A tryptophan on a loop, with a tyrosine on a nearby helix, marks the site we are studying on pyridoxamine 5'-phosphate oxidase from Actinomycetes.

The target sequence: MVSKIPPAEREALLAEPIISVLSVTAEPGRAPLTTPIWHQYTPGGEVTVLTSPGARKTKLIEAAGRFALCVQDPKTIRYATAEGPVTGIRAVTEEDRLAMARRYLPEETAIAYVKATPQQSENIVISMRPERWNTADFSDLTDELS

Our starting minibinder, 70 residues long: GKKVSVYVYDTNNDDEEAEKKSEKLAKKYRKEGKKSRKFLAFDGDEILLLLIVISKDGDEIIFIIIIKSN

Predicted structure:
């Protein structure tokens, strides 16, 4: 049986440092833009992503005023997509960049990465409030088949 | 303690000496690179960044390869 993920568990899944896929409405006649992205999320809070102010994804997010993030965890055979409105855009700080890198990279690699990419100091932080979710948990089905 | 060596290679750099050095290092660590942890950075840029981490005898060697896509 495939089941929906309860609210506390879907927030915990979104909080995991799993590379997400960002999706945003594109120009008429084009499929939505989709791209892998690092994200940060604490349950009960908002999603943040870092991006260049001139990037195509950034222009599309600003035009749509909302976007979606999908995480898929193949270890537990679950996925969660969260979508909602953009709630804020601000300049990135070095602390933001290091905190994001530490989620996905070993400590010394994260430090080296931030130091090696100083051009990203011009990036922005985009925040989004999750309001709608699409989730699935296949773990019961895999237990029946094993 | 533990030593961490970091090597940064920007593929859009036309510096001939940096290119020769990167080829020499790639040859030296090609076999150990197959036993490494590899990462891609997805922090919102369209620049693909490959990070290769090699651990040997408690030391770490980090290669950061920057590939810009326009």
């Amino acid at each position: 049986m495939v089941s929906k993920i309860p609210p506390a568990e879907r927030e915990a899944l979104l909080a995991e440092p799993i590379i997400s896929v960002l999706s945003v409405t594109a120009e008429p006649g084009r499929a939505p833009l989709t791209t892998p992205i690092w994200h940060q999320y604490t349950p009960g809070g908002e999603v943040t992503v870092l991006t260049s102010p001139g990037a195509r994804k950034t222009k599309l997010i600003e035009a749509a005023g909302r976007f979606a993030l999908c995480v898929q965890d193949p270890k537990t055979i679950r996925y969660a997509t969260a979508e909602g409105p953009v709630t804020g855009i601000r300049a990135v700080t070095e602390e933001d960049r290091l905190a994001m890198a530490r989620r996905y990279l070993p400590e010394e690699t994260a430090i080296a990465y931030v130091k090696a990419t100083p051009q990203q100091s011009e990036n922005i932080v985009i925040s989004m409030r999750p309001e709608r979710w699409n989730t699935a948990d296949f773990s019961d089905l895999t237990d029946e088949l094993s | 303690g533990k030593k961490v060596s970091v090597y940064v290679y920007d593929t859009n750099n036309d510096d001939e000496e940096a290119e020769k050095k990167s080829e020499k290092l790639a040859k030296k660590y090609r076999k150990e690179g197959k036993k490494s942890r590899k990462f891609l950075a997805f922090d919102g840029d369209e620049i693909l960044l490959l990070l290769i981490v090699i651990s040997k005898d408690g030391d770490e060697i980090i290669f950061i390869i920057i590939i810009k896509s326009n």

Every structure and outcome here is computed, with nothing measured in a lab. Each round is compared with the baseline, the best design so far, and its replacements are carried forward only if it wins. Residues belong to the binder unless described as the target's.

Q: What happens to complex formation with V to I at position 4, A to L at 41 and F to P at 42?

A: It is predicted to be disfavoured, and no reliable pose emerges. F42 lay against target I19, P36, I37 and W38, with a backbone hydrogen bond to the last. Proline lacks both the aromatic ring and the amide hydrogen, making it the likeliest of three suspects.

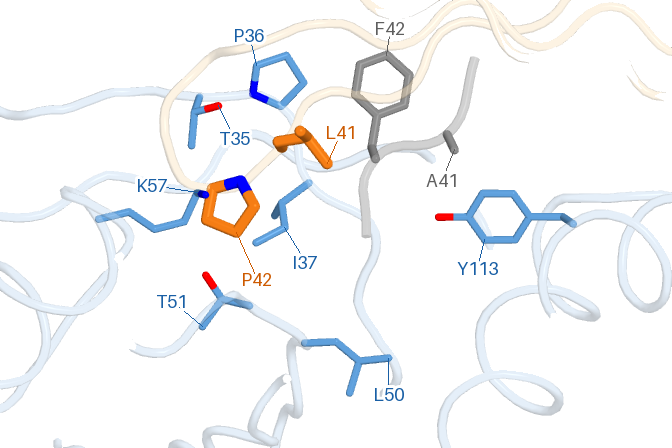
F to P at 42 and A to L at 41, laid onto the earlier pose, with old side chains gray, new ones orange and target residues, including P36, I37 and Y113, blue. These views use one predicted model apiece and draw its polar contacts as dashes; only those that persist from model to model count as bonds in the text.

Q: Do A to F at position 41 and E to Y at 60 weaken or strengthen association?

A: They weaken it in the prediction, leaving the pose uncertain. A41 nestled against target W38 and Y113, where a ring may not fit, though the replacement near target E108 could also contribute.

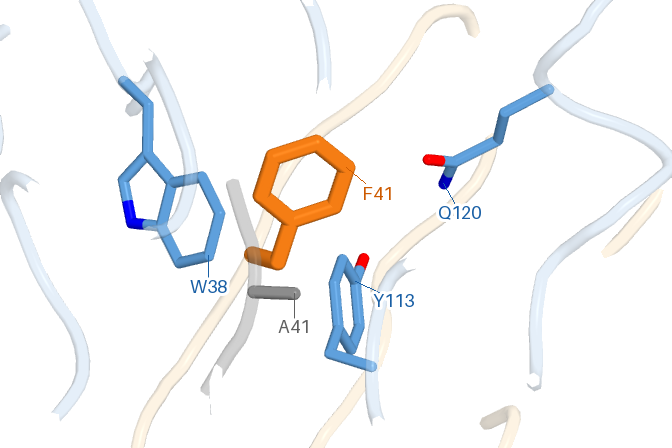
A to F at 41, with target W38, Y113 and Q120.

Q: Is R to W at position 37 favourable or unfavourable?

A: Unfavourable for predicted binding. R37 only grazed target P106, and the variant has no dependable pose, so contacts offer little explanation.

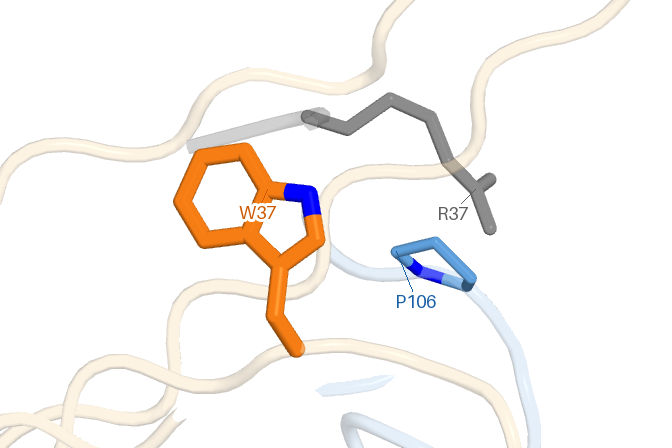
R to W at 37, laid onto the earlier pose beside target P106.

Q: V to K at position 53 with I to V at 62: gain, loss or wash?

A: A computed loss, with no settled placement. V53 and I62 covered the target helix around T109. Adding charge and trimming a side chain may both spoil that cover.

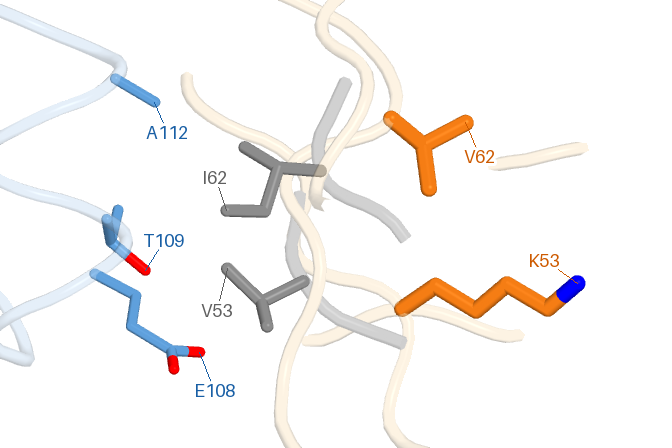
I to V at 62 and V to K at 53, with target E108, T109 and A112.

Q: Do D to L at position 43 and E to D at 46 cost us anything?

A: Yes, modelled binding falls and the pose becomes doubtful. Leucine cannot keep D43's hydrogen bond to target Y113, but shortening E46, which skimmed target R56 and K57, may matter too.

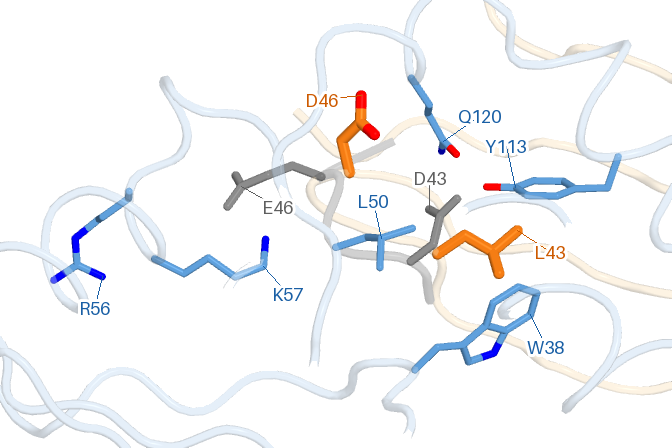
D to L at 43 and E to D at 46, with target W38, R56, K57 and Y113.

Q: Are E to K at position 60, I to K at 61 and I to F at 65 bad news?

A: No, predicted binding rises, and all three enter the baseline. E60 brushed target E108, acid against acid, whereas K60 forms a salt bridge with it. The pose shifts: D43 pairs with target R97, D45 hydrogen-bonds to target T51, and A41 and L49 leave target Y113. Positions 61 and 65 make no steady contact, but we cannot yet divide the credit.

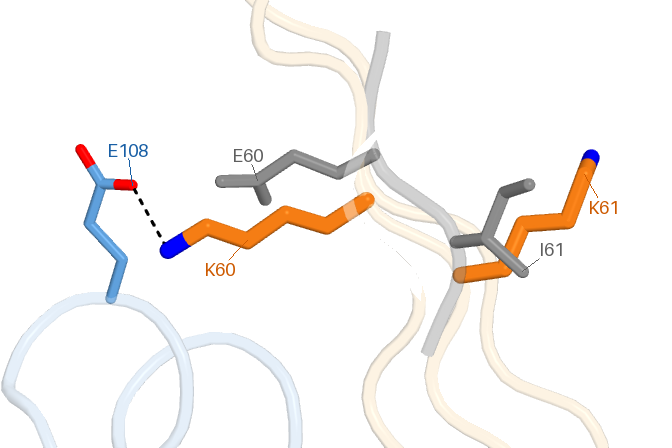
E to K at 60 and I to K at 61, with target E108 and the old binder laid onto the new pose.

Q: How does complex formation respond to V to I at position 6, D to F at 43 and I to Y at 64?

A: It is predicted to be strongly disfavoured, with no trustworthy pose. Phenylalanine cannot supply D43's polar bonds to target R97 and Y113, and the other, bulkier replacements may crowd the target helix.

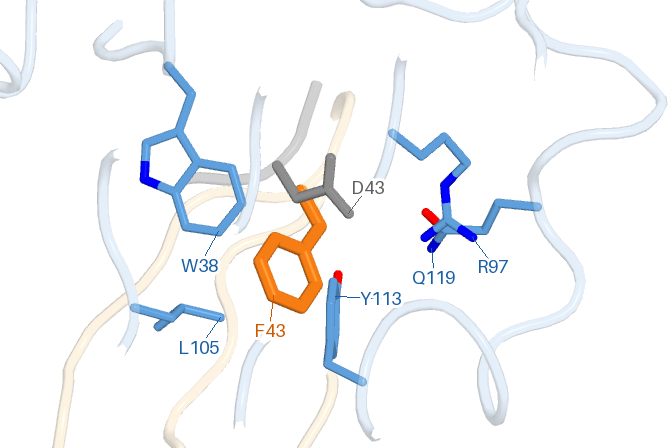
D to F at 43, laid onto the earlier pose among target W38, R97 and Y113.

Q: Does L to D at position 48 weaken or strengthen association?

A: It greatly strengthens predicted association, and D48 joins the baseline. Leucine hardly reached target Y113, while aspartate rests against it and forms a hydrogen bond. A41 also regains that tyrosine, and D43 bonds to target Q120. Tyrosine has a hydroxyl as well as a ring, which probably explains why a polar partner suits it.

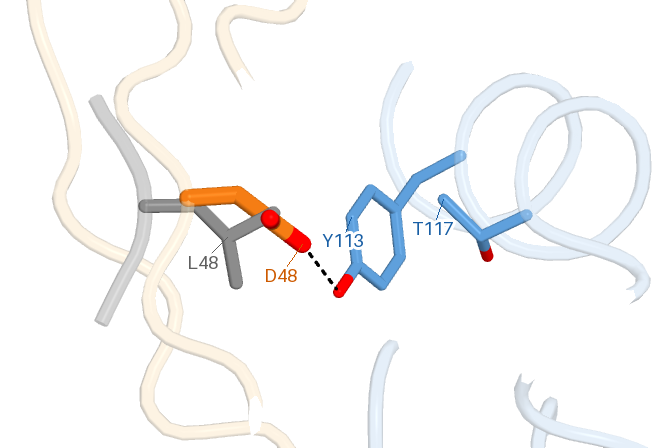
L to D at 48, with target Y113 and T117.

Q: Are D to Q at position 43 and I to L at 64 favourable or unfavourable?

A: Unfavourable, as computed. Q43 touches more of the target, and L64 adds target A116, but the salt bridge to target R97 and position 43's hydrogen bond to target Y113 disappear. Broader contact seems a poor substitute for matched charge.

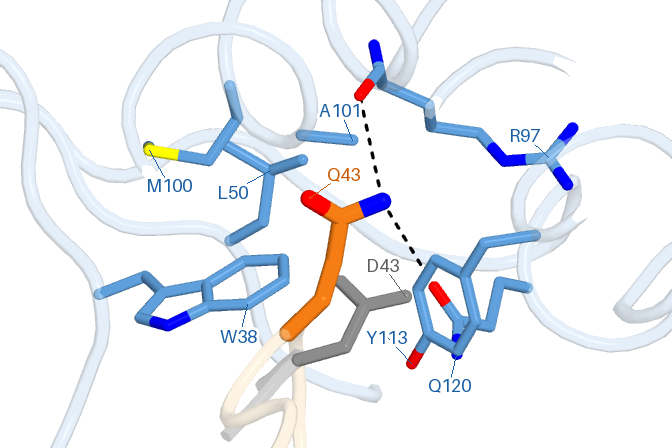
D to Q at 43, with target W38, R97, Y113 and Q120.

Q: F to V at position 39 with F to M at 42: gain, loss or wash?

A: A large predicted loss. V39 keeps target L105 but loses target P106, and D43 loses hydrogen bonds to target Y113 and Q120. M42 retains its neighbours, though a flexible chain may fit them less snugly than a ring.

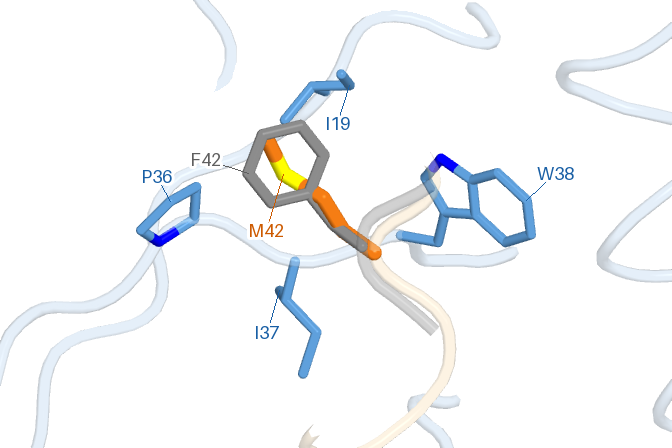
F to M at 42, with target I19, P36, I37 and W38.

Q: Does K to I at position 61 cost us anything?

A: Yes, a great deal of modelled binding. K61 had no steady target contact, and isoleucine merely grazes target E108. Yet F63 now meets the target helix, and D43 loses hydrogen bonds to target Y113 and Q120. Lysine may act indirectly, perhaps by keeping its side of the strand facing water.

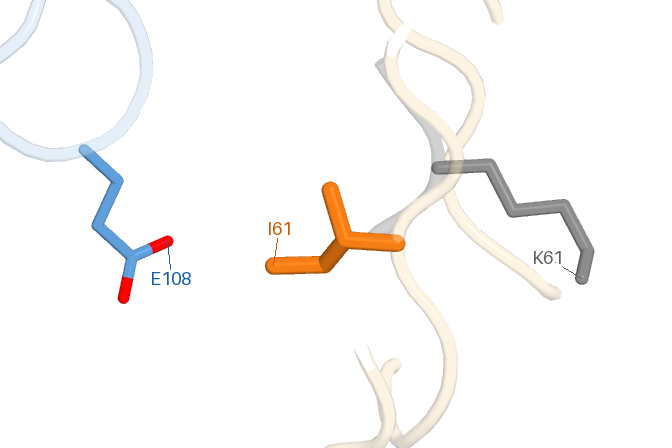
K to I at 61, with target E108.

Q: Is F to P at position 42, by itself, bad news?

A: Yes, predicted binding suffers severely, and the binder finds no convincing position. Proline alone is enough, plausibly because it removes the ring from the patch around target I19 and disrupts backbone pairing with target W38.

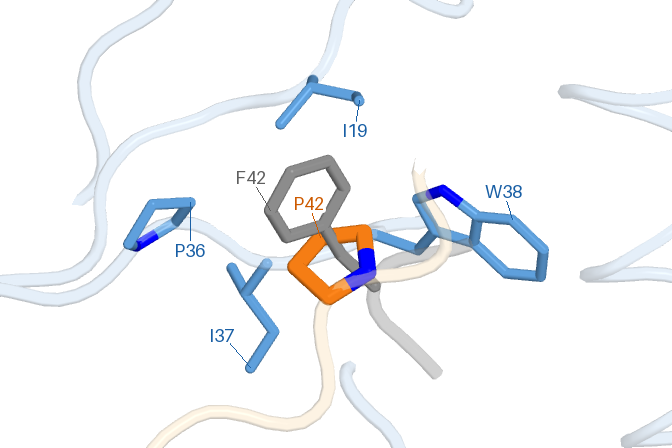
F to P at 42, with target I19, P36, I37 and W38.

Q: What do G to Y at position 44, L to I at 50 and I to N at 66 do to complex formation?

A: It is predicted to be heavily disfavoured, with the pose unresolved. G44 sat in a loop close to target I37 and T51, where tyrosine may be too large. Altering L50, which met target L105 and Y113, or the peripheral I66 could contribute.

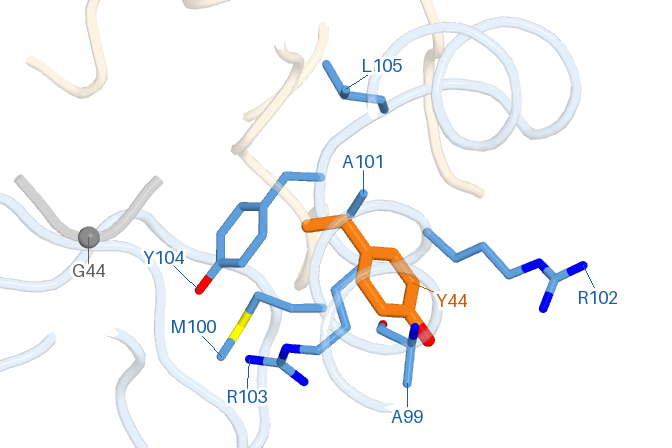
G to Y at 44, laid onto the earlier pose, with target A99 through L105.

Q: Do V to R at position 6, F to I at 42 and L to I at 50 weaken or strengthen association?

A: They sharply weaken computed association. R6 brings positive charge near target K115, and I42 keeps the backbone bond to target W38 but no longer packs against it. Although I50 adds target T109, D43 loses its bridge to target R97. Repulsion and poorer fit are both plausible causes.

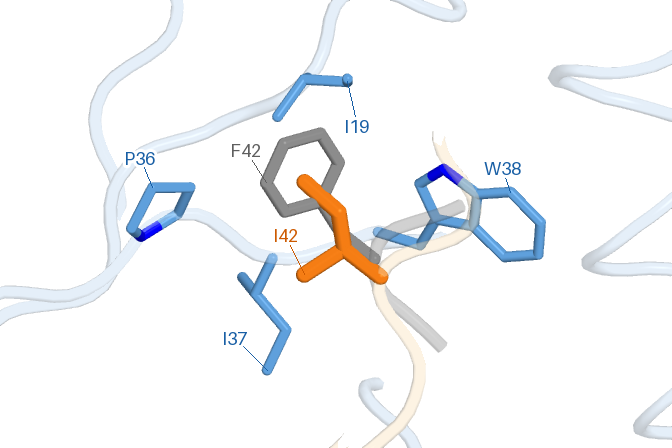
F to I at 42, with target I19, P36, I37 and W38.

Q: Are D to K at position 43 and D to L at 48 favourable or unfavourable?

A: Very unfavourable in the prediction. K43 pairs with target E122 instead of target R97, and L48 cannot hydrogen-bond to target Y113. The pose shifts, and F39 leaves target L105 and P106. The new salt bridge apparently cannot repay those losses.

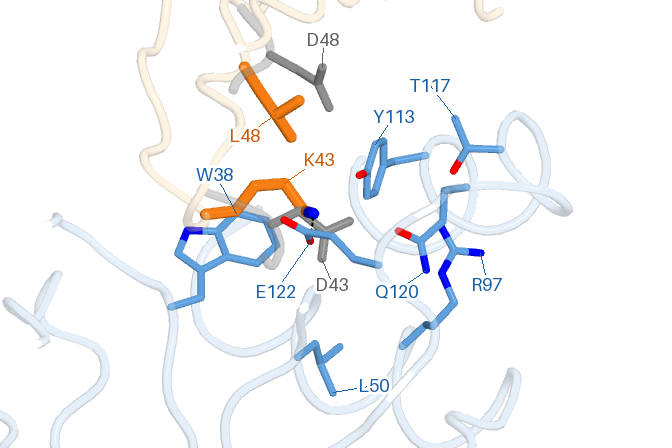
D to K at 43 and D to L at 48, with target R97, Y113 and E122.

Q: I to V at position 52 with I to K at 66: gain, loss or wash?

A: A large predicted gain, and both enter the baseline. Their own contacts do not explain it: V52 eases away from target T109, and K66 gives up a faint touch on target Q119. Elsewhere D43 releases target Q120, while V4, I64 and N70 reach target E108, T117 and K57 respectively, suggesting that the binder settles better overall.

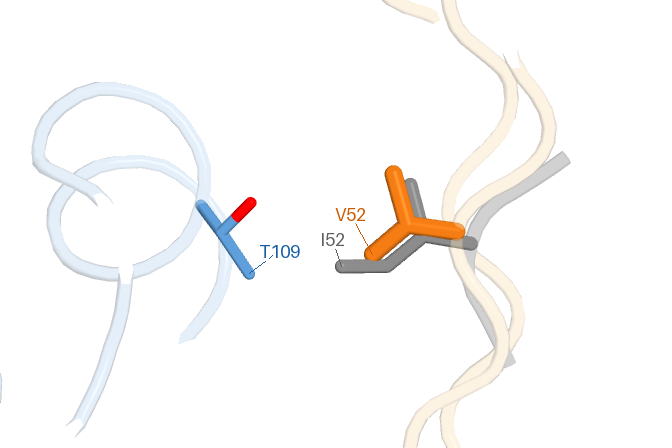
I to V at 52, with target T109.

Q: On this baseline, do V to I at position 4, A to L at 41 and F to P at 42 cost us anything?

A: Yes, expected binding drops steeply, leaving no clear pose. V4 met target E108, and A41 and F42 both met target W38. The improvements elsewhere do not rescue this combination, and proline remains the chief suspect.

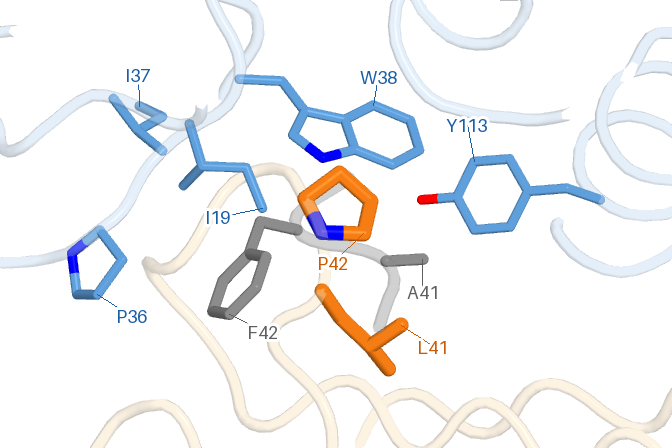
F to P at 42 and A to L at 41, with target I19, W38 and Y113.

Q: Is E to D at position 46 bad news?

A: Yes, predicted binding suffers badly, and the placement becomes unreliable. E46 had no steady partner on the target, so contacts do not explain this. Aspartate is generally less comfortable in strands, which might unsettle the binder itself.

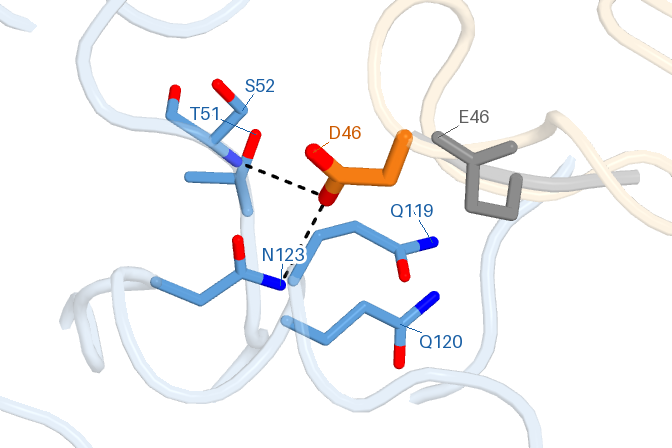
E to D at 46, with target T51, S52, Q119 and Q120.

Q: How does complex formation fare with F to K at position 39, D to L at 48 and N to Q at 70?

A: It is predicted to be strongly disfavoured, without a credible pose. F39 covered target L105 and P106, D48 bonded to target Y113, and N70 made a backbone hydrogen bond to target K57. Undoing the helpful aspartate and putting charge on a nonpolar patch probably both hurt.

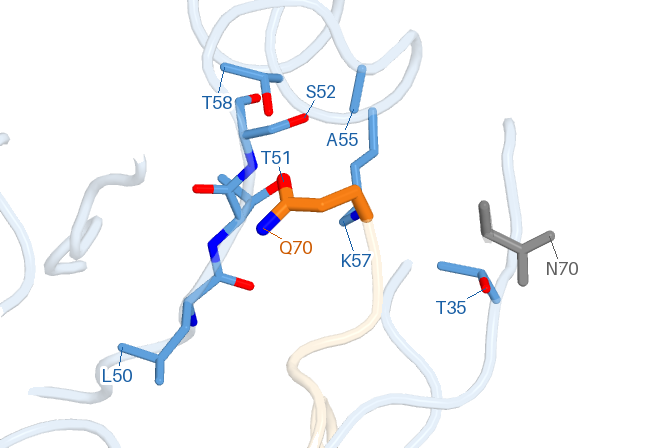
N to Q at 70, laid onto the earlier pose, with target S52, A55 and K57.

The best design comes from round 16. It carries D48, V52, K60, K61, F65 and K66, ranks far above the start and has a confident predicted interface.

Its sequence: GKKVSVYVYDTNNDDEEAEKKSEKLAKKYRKEGKKSRKFLAFDGDEIDLLLVVISKDGDKKIFIFKIKSN

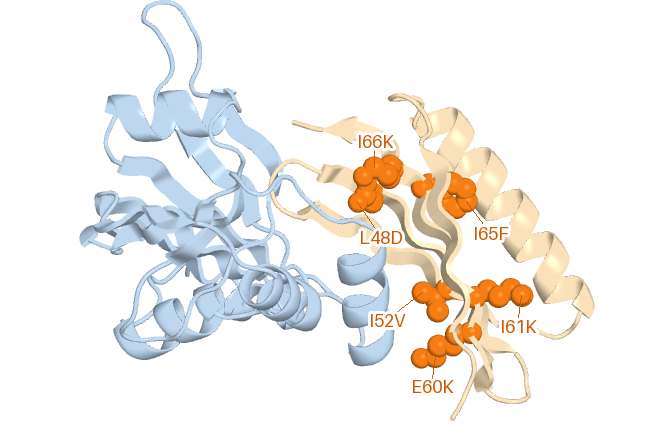
The final complex, with the target pale blue, the binder pale orange and side chains that differ from the start as orange spheres.

What does this target want? The predictions favour a strand that pairs its backbone with target W38 and presents phenylalanine at 42, with alanine beside it at 41. F39, L50, I62 and I64 provide nonpolar cover from target L105 to T117.

Around that core, they favour well-placed charges: D43 for target R97 and Y113, D48 for the same tyrosine, D45 for target T51, S52 and K57, and K60 opposite target E108. Of these, only D48 is tested alone. K61 and E46 also matter individually, despite lacking steady target contacts.

The predictions argue against proline at 42, aspartate at 46, leucine at 48 and isoleucine at 61. More tentatively, since these replacements came in groups, they discourage bulk at 41 or 44, losing the rings at 39 and 42, and giving up the negative charge at 43.